# Reading an antibody interface, side chain by side chain

The binder covered a mostly helical surface near the target's N-terminus, where arginines and lysines lay beside exposed leucines, along with part of a second helix. The target was a large polyvalent protein-associated domain-containing protein from Spirosomataceae, possibly just one domain of it, and the binder was an antibody Fv.

Target sequence: MELSLLRRLARERVKQDLVLPNVGIYREELGAEIRFNMAGVKECINQPFDPYREKILLLIDGLEEALLNATYVGFTSQQNHNRQHVVGYHFFETRIGGKTAYFNVQLTVQNQNYLYSITESIRWETLEQKNT

Starting design: VH: EVKLHQSGAELVNPGASVKISCKAPGYPSKNSLFEWVKQRPGHGLEWIGEIWVHFGLTNYNEKFKDKATFTADTSSNTAYMQLSSLTSDDSAVYYCAKNSFAYWGQGTTVTVSS VL: DIELTQSPSSMYASLGERVTITCKASQDIEGFINWFQQKPGKSPKTLIYHNTVLADGVPSRFSGSGSGQDYSLIISSLEFEDMGIYYCLQDFNDEMTFGGGTKLELK

All structures and binding outcomes here were computed, and none was tested by experiment. Numbering runs sequentially along each chain, without an antibody numbering scheme. Binder residues are labelled heavy-chain or light-chain, and unlabelled residues belong to the target.

## Trial 1: Light-chain 94 and 96

The light-chain changes were D to L at position 94, which had formed salt bridges with R11 and K15, and M to L at position 96, which had packed on R8. Predicted binding was weaker than for the starting design. No reliable pose emerged, but losing an acid beside basic residues was a plausible cost.

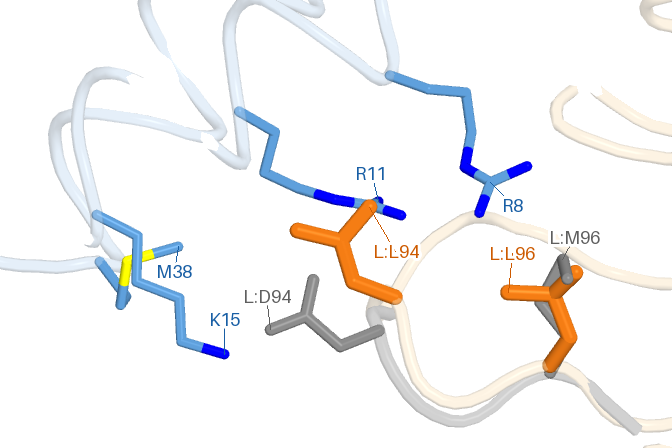
Light-chain D94L and M96L on the earlier pose near R8, R11 and K15, with old side chains gray, new ones orange and target residues blue. Here and below, any dashes link polar atoms that lie close in one sampled model; only those that persist from model to model count as bonds in the text.

## Trial 2: Heavy-chain 33 and 99

Both heavy-chain changes, L to Y at position 33 and N to Q at position 99, replaced residues resting against L5. The variant scored far below the starting design and could not be placed with confidence. Both side chains grew, so crowding around L5 was one possible cause.

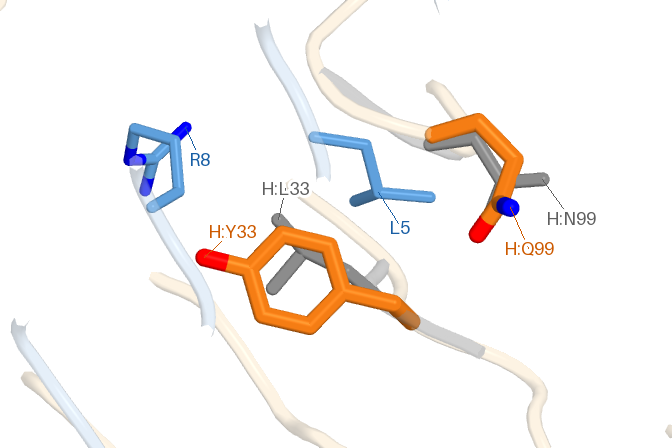
Heavy-chain L33Y and N99Q laid onto the earlier pose near L5 and R8.

## Trial 3: Heavy-chain 102 and light-chain 32

The heavy-chain change was A to E at position 102, which had touched M1. The light-chain change was F to Y at position 32, which had packed on R7 and N46. Together they were predicted to strengthen binding greatly, and both entered the running best.

Heavy-chain E102 still touched M1, while light-chain Y32 packed on K42 and N46 and hydrogen-bonded to the K42 backbone. Tyrosine keeps the ring and adds a hydroxyl, which may have suited this polar surface, although the credit could not be divided.

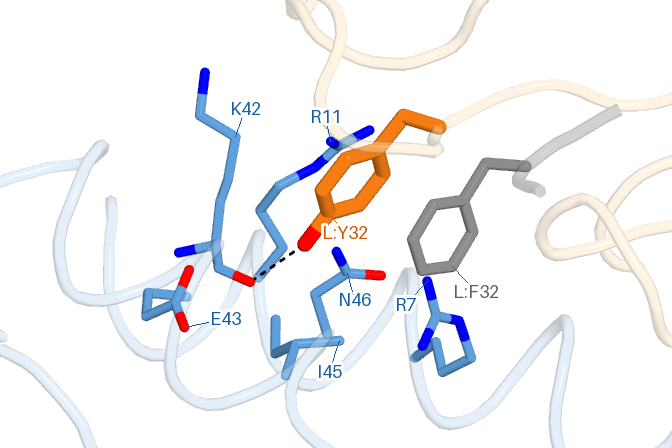
Light-chain F32Y with R7, K42 and N46.

## Trial 4: Heavy-chain 55 and light-chain 96

This trial paired heavy-chain F to Y at position 55, previously against L9 and R13, with light-chain M to L at position 96, against R8. The modelled interaction got much weaker than in the running best. The tyrosine kept L9 but traded R13 for I60, and the leucine still met R8. Heavy-chain S100 lost its hydrogen bond to S4, suggesting that the disturbance spread.

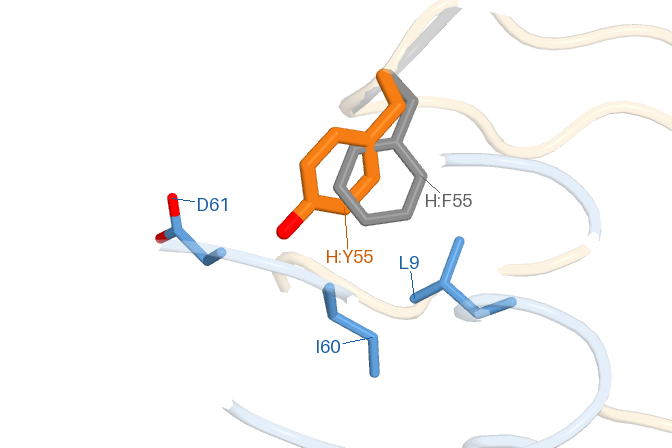
Heavy-chain F55Y near L9 and I60, with the old binder laid onto the new pose.

## Trial 5: Heavy-chain 102 and light-chain 96

Heavy-chain E to A at position 102 restored the original residue beside M1, while light-chain M to P at position 96 replaced a contact with R8. The pair was predicted to destabilize the complex greatly. Alanine still reached M1, but proline only grazed R8, and light-chain Y32 lost its hold on K42. Proline's short reach and rigid backbone may have contributed, as may the missing glutamate.

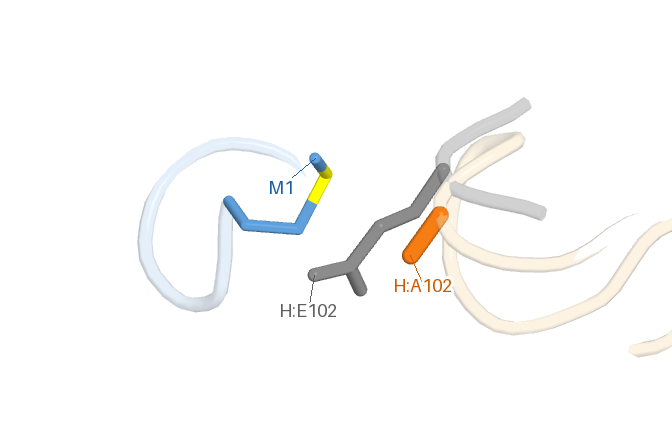
Heavy-chain E102A beside M1.

## Trial 6: Light-chain 30 and 96

The light-chain changes were E to D at position 30 and M to L at position 96. The glutamate had made a backbone hydrogen bond with N46, close to the like-charged E43, and the methionine had lain against R8. Predicted binding was far weaker. Aspartate scarcely reached N46, while leucine kept R8. Every variant lacking light-chain M96 had fared worse, hinting that its flexible length mattered, though it was never changed alone.

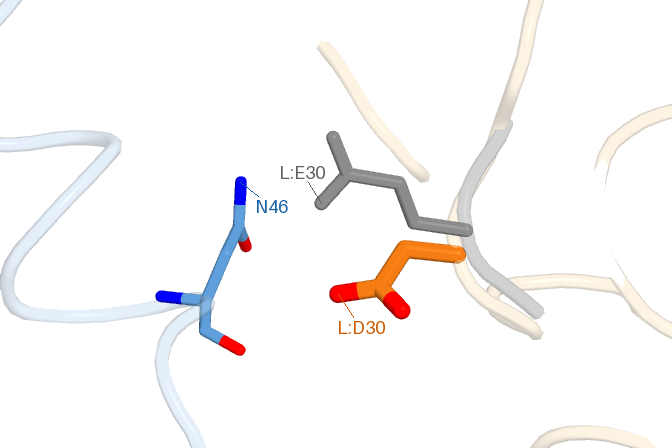
Light-chain E30D near N46, with the old binder laid onto the new pose.

## Trial 7: Heavy-chain 100 and light-chain 50

Heavy-chain S to L at position 100 replaced a hydrogen-bond partner of S4. Light-chain H to T at position 50 replaced a residue that had bonded to R7 and packed on R7 and N46. The design scored far below the running best.

Leucine touched S4, L5 and R8, threonine bonded to S4, and heavy-chain E35 lost its salt bridge with R8. The added packing apparently did not repay the disruption of polar contacts.

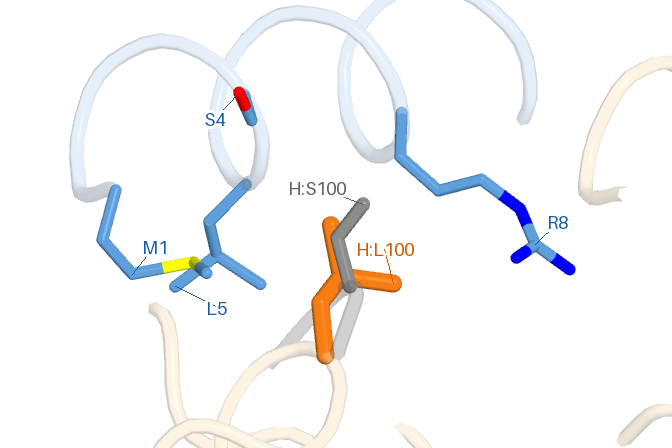
Heavy-chain S100L among S4, L5 and R8.

## Trial 8: Heavy-chain 33 and light-chain 91

Heavy-chain L to I at position 33 altered a residue lying against L5 and R8. Light-chain D to H at position 91 altered one with a backbone hydrogen bond to R11. The modelled interaction weakened sharply, leaving no dependable pose. Isoleucine branches nearer the backbone and may have fitted poorly, while histidine removed a negative charge facing a basic surface.

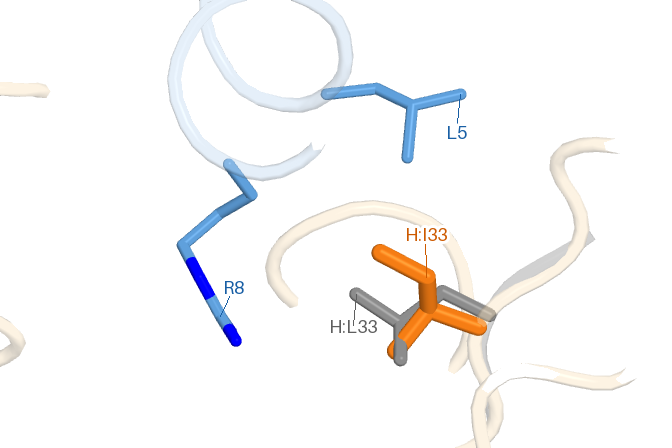
Heavy-chain L33I laid onto the earlier pose near L5 and R8.

## Trial 9: Heavy-chain 57 and light-chain 49

The changes were heavy-chain L to Y at position 57, which had packed on E12 and Q16, and light-chain Y to T at position 49, a framework residue against M1 and S4. Predicted binding was essentially unchanged, and neither was kept. The new tyrosine added hydrogen bonds to R13 and D17, but the threonine and heavy-chain S100 both lacked contact with S4. Gains and losses may have cancelled.

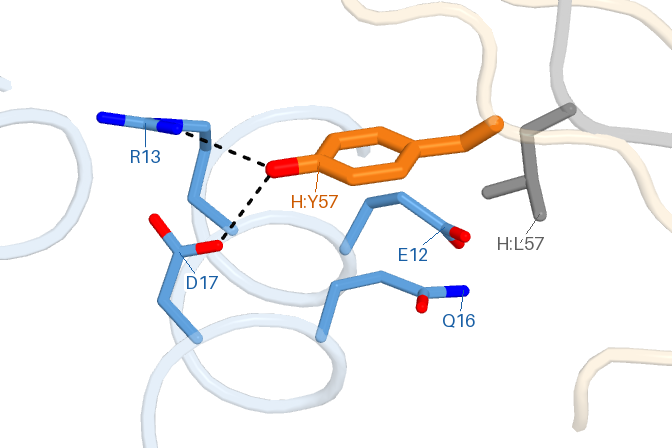
Heavy-chain L57Y with E12, R13, Q16 and D17.

## Trial 10: Heavy-chain 59 and light-chain 94

Heavy-chain N to R at position 59 replaced a residue that had only brushed E12 and K15. Light-chain D to W at position 94 replaced the salt-bridge partner of K15. The variant scored far below the running best, with no trustworthy pose. Adding positive charge and removing negative charge near K15 probably made a poor match, and bulk may have compounded it.

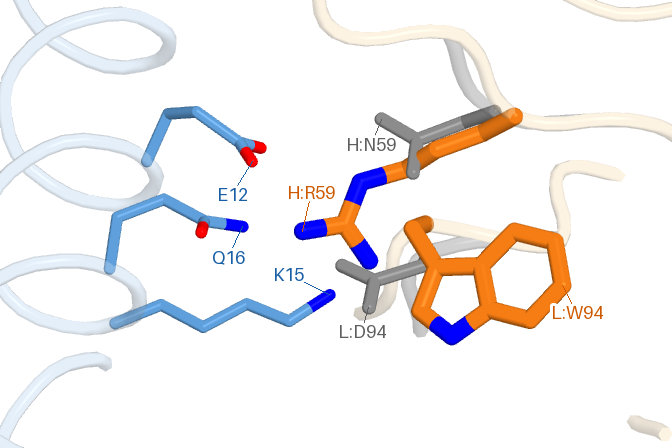
Light-chain D94W and heavy-chain N59R laid onto the earlier pose near E12, K15 and Q16.

## Trial 11: Heavy-chain 33 and light-chain 49

This trial combined heavy-chain L to D at position 33, against L5 and R8, with light-chain Y to V at position 49, against M1 and S4. The changes were predicted to weaken binding greatly. Aspartate hardly met L5, and valine retained only S4. Since tyrosine and isoleucine had also accompanied large losses at heavy-chain 33, that site seemed to favor leucine's shape as well as its hydrophobicity.

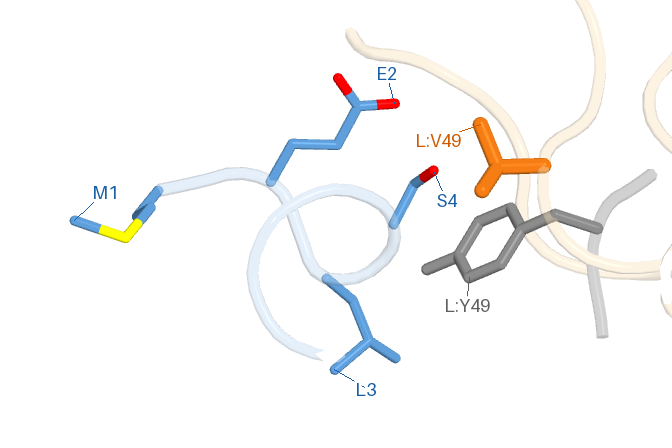
Light-chain Y49V near M1 and S4.

## Trial 12: Light-chain 93 and 94

The light-chain changes were N to W at position 93, which had lightly touched R11 and K42, and D to E at position 94, which had paired with K15. The modelled interaction got weaker. Tryptophan spread across R11, M38, V41, K42 and I45, and glutamate preserved the salt bridge, so the local contacts did not explain the decline.

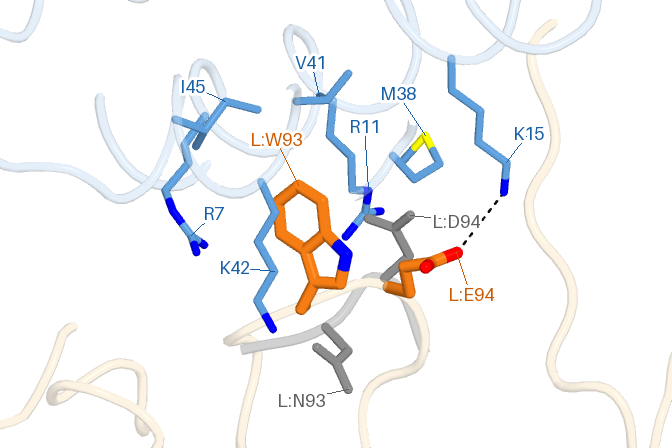
Light-chain N93W and D94E near R11, K15, M38 and K42, with the old binder laid onto the new pose.

## Trial 13: Heavy-chain 100 and 101

The heavy-chain changes were S to G at position 100, which had hydrogen-bonded to S4, and F to K at position 101, which had grazed M1. Predicted binding was much weaker, and the pose was uncertain. The phenylalanine may have supported the binder's own loop, which a charged replacement beside a flexible glycine could have unsettled.

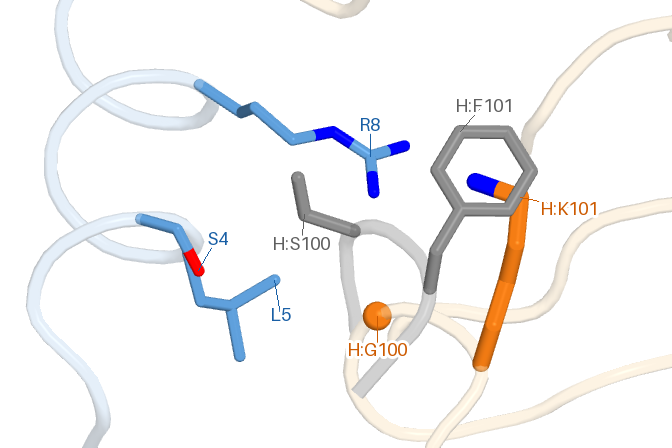
Heavy-chain S100G and F101K near S4, L5 and R8.

## Trial 14: Heavy-chain 52 and light-chain 92

Heavy-chain W to F at position 52 replaced a ring spanning L5, R8, L9 and E12. Light-chain F to S at position 92 replaced a residue that had packed on K42 and made backbone hydrogen bonds with R11 and K42. The pair was predicted to stabilize the complex and was carried forward as the running best.

Phenylalanine kept R8, L9 and E12, while serine made backbone hydrogen bonds with R11 and N46. Heavy-chain E50 gained packing on R8, though heavy-chain E35 lost its salt bridge there. Smaller side chains may have let the surfaces settle together, but neither change was isolated.

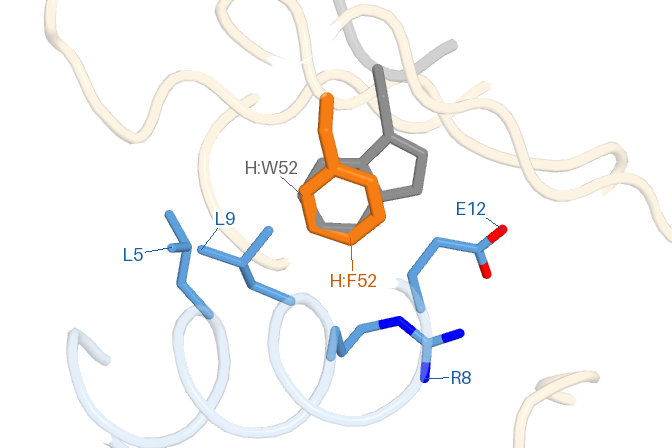
Heavy-chain W52F with L5, R8, L9 and E12.

## Trial 15: Heavy-chain 31 and light-chain 92

Heavy-chain N to L at position 31, beside L5, came with light-chain S to Y at position 92, which had backbone bonds with R11 and N46. The design scored below the new running best. Leucine added L6, and tyrosine packed on K42 and N46, but the hydrogen bond to N46 disappeared, as did the salt bridge from light-chain D91 to R8. Restoring a ring may have displaced these polar contacts.

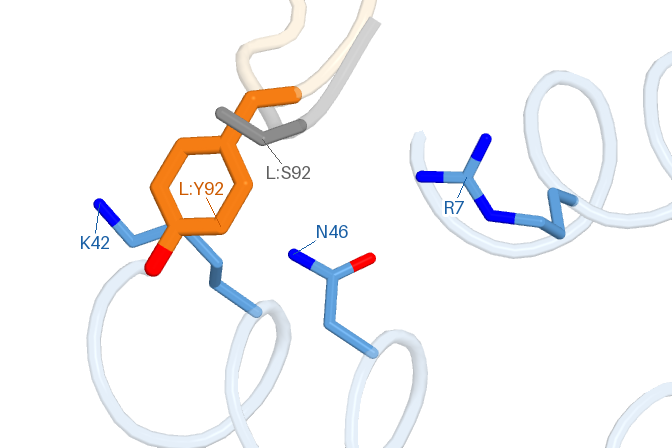
Light-chain S92Y with R7, K42 and N46.

## Trial 16: Heavy-chain 52 and 100

The heavy-chain changes were F to W at position 52, against R8, L9 and E12, and S to G at position 100, against S4. Predicted binding fell steeply. Tryptophan regained L5, but glycine barely reached the target, and the packing gained in trial 14 on R8, R13 and N46 vanished. This fitted a preference for the smaller ring, though losing serine could also have been responsible.

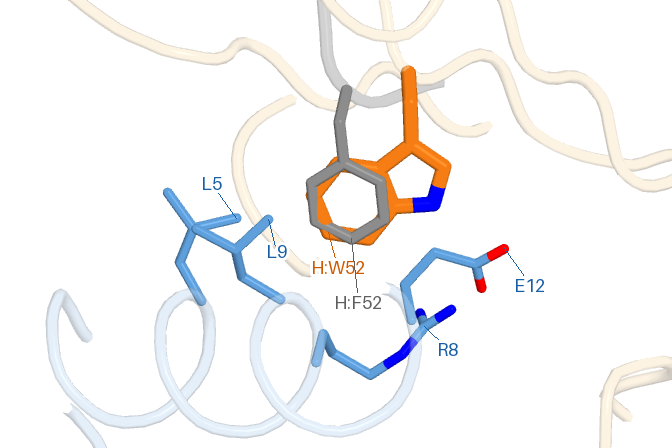
Heavy-chain F52W with L5, R8, L9 and E12.

## Trial 17: Heavy-chain 31 and 59

The heavy-chain changes were N to L at position 31, which had touched L5, and N to R at position 59, which had touched E12. The modelled interaction was weaker than in the running best. Leucine shifted to L9, and arginine formed a salt bridge with E12 but sat close to R8 and K15. Repulsion from those neighbours may have outweighed the new pairing.

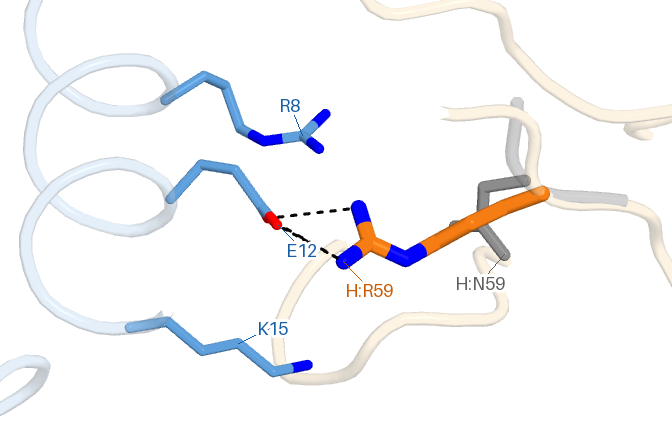
Heavy-chain N59R near R8, E12 and K15, with the old binder laid onto the new pose.

## What the target wants from a binder

The overall best came from trial 14 and carried heavy-chain W52F and A102E with light-chain F32Y and F92S. It scored far above the starting design, with a confidently predicted interface.

Final design: VH: EVKLHQSGAELVNPGASVKISCKAPGYPSKNSLFEWVKQRPGHGLEWIGEIFVHFGLTNYNEKFKDKATFTADTSSNTAYMQLSSLTSDDSAVYYCAKNSFEYWGQGTTVTVSS VL: DIELTQSPSSMYASLGERVTITCKASQDIEGYINWFQQKPGKSPKTLIYHNTVLADGVPSRFSGSGSGQDYSLIISSLEFEDMGIYYCLQDSNDEMTFGGGTKLELK

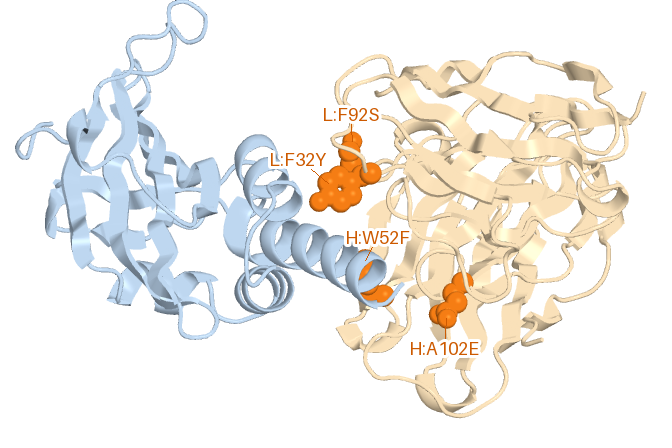
The whole final complex, with the target pale blue, the binder pale orange and side chains that differ from the start as orange spheres.

Because changes came in pairs, the preferences at single positions remain inferences. The predictions favored well-fitted hydrophobic side chains along the first helix: heavy-chain L33 against L5 and R8, heavy-chain F52 and F55 around L9, and light-chain M96 against R8. They favored acids facing the basic residues, with heavy-chain E50 at R8, light-chain D91 at R7 and R8, and light-chain D94 at K15.

Near N46, the favored combination was a hydrogen-bonding ring at light-chain 32 and a small serine at light-chain 92. At the N-terminus, it was heavy-chain S100 against S4 and heavy-chain E102 against M1.

The predictions argued against removing those acids, adding positive charge near R8 and K15, reshaping heavy-chain 33 or 100, and adding bulk at light-chain 92 to 94. Extra contact alone did not reliably strengthen predicted binding.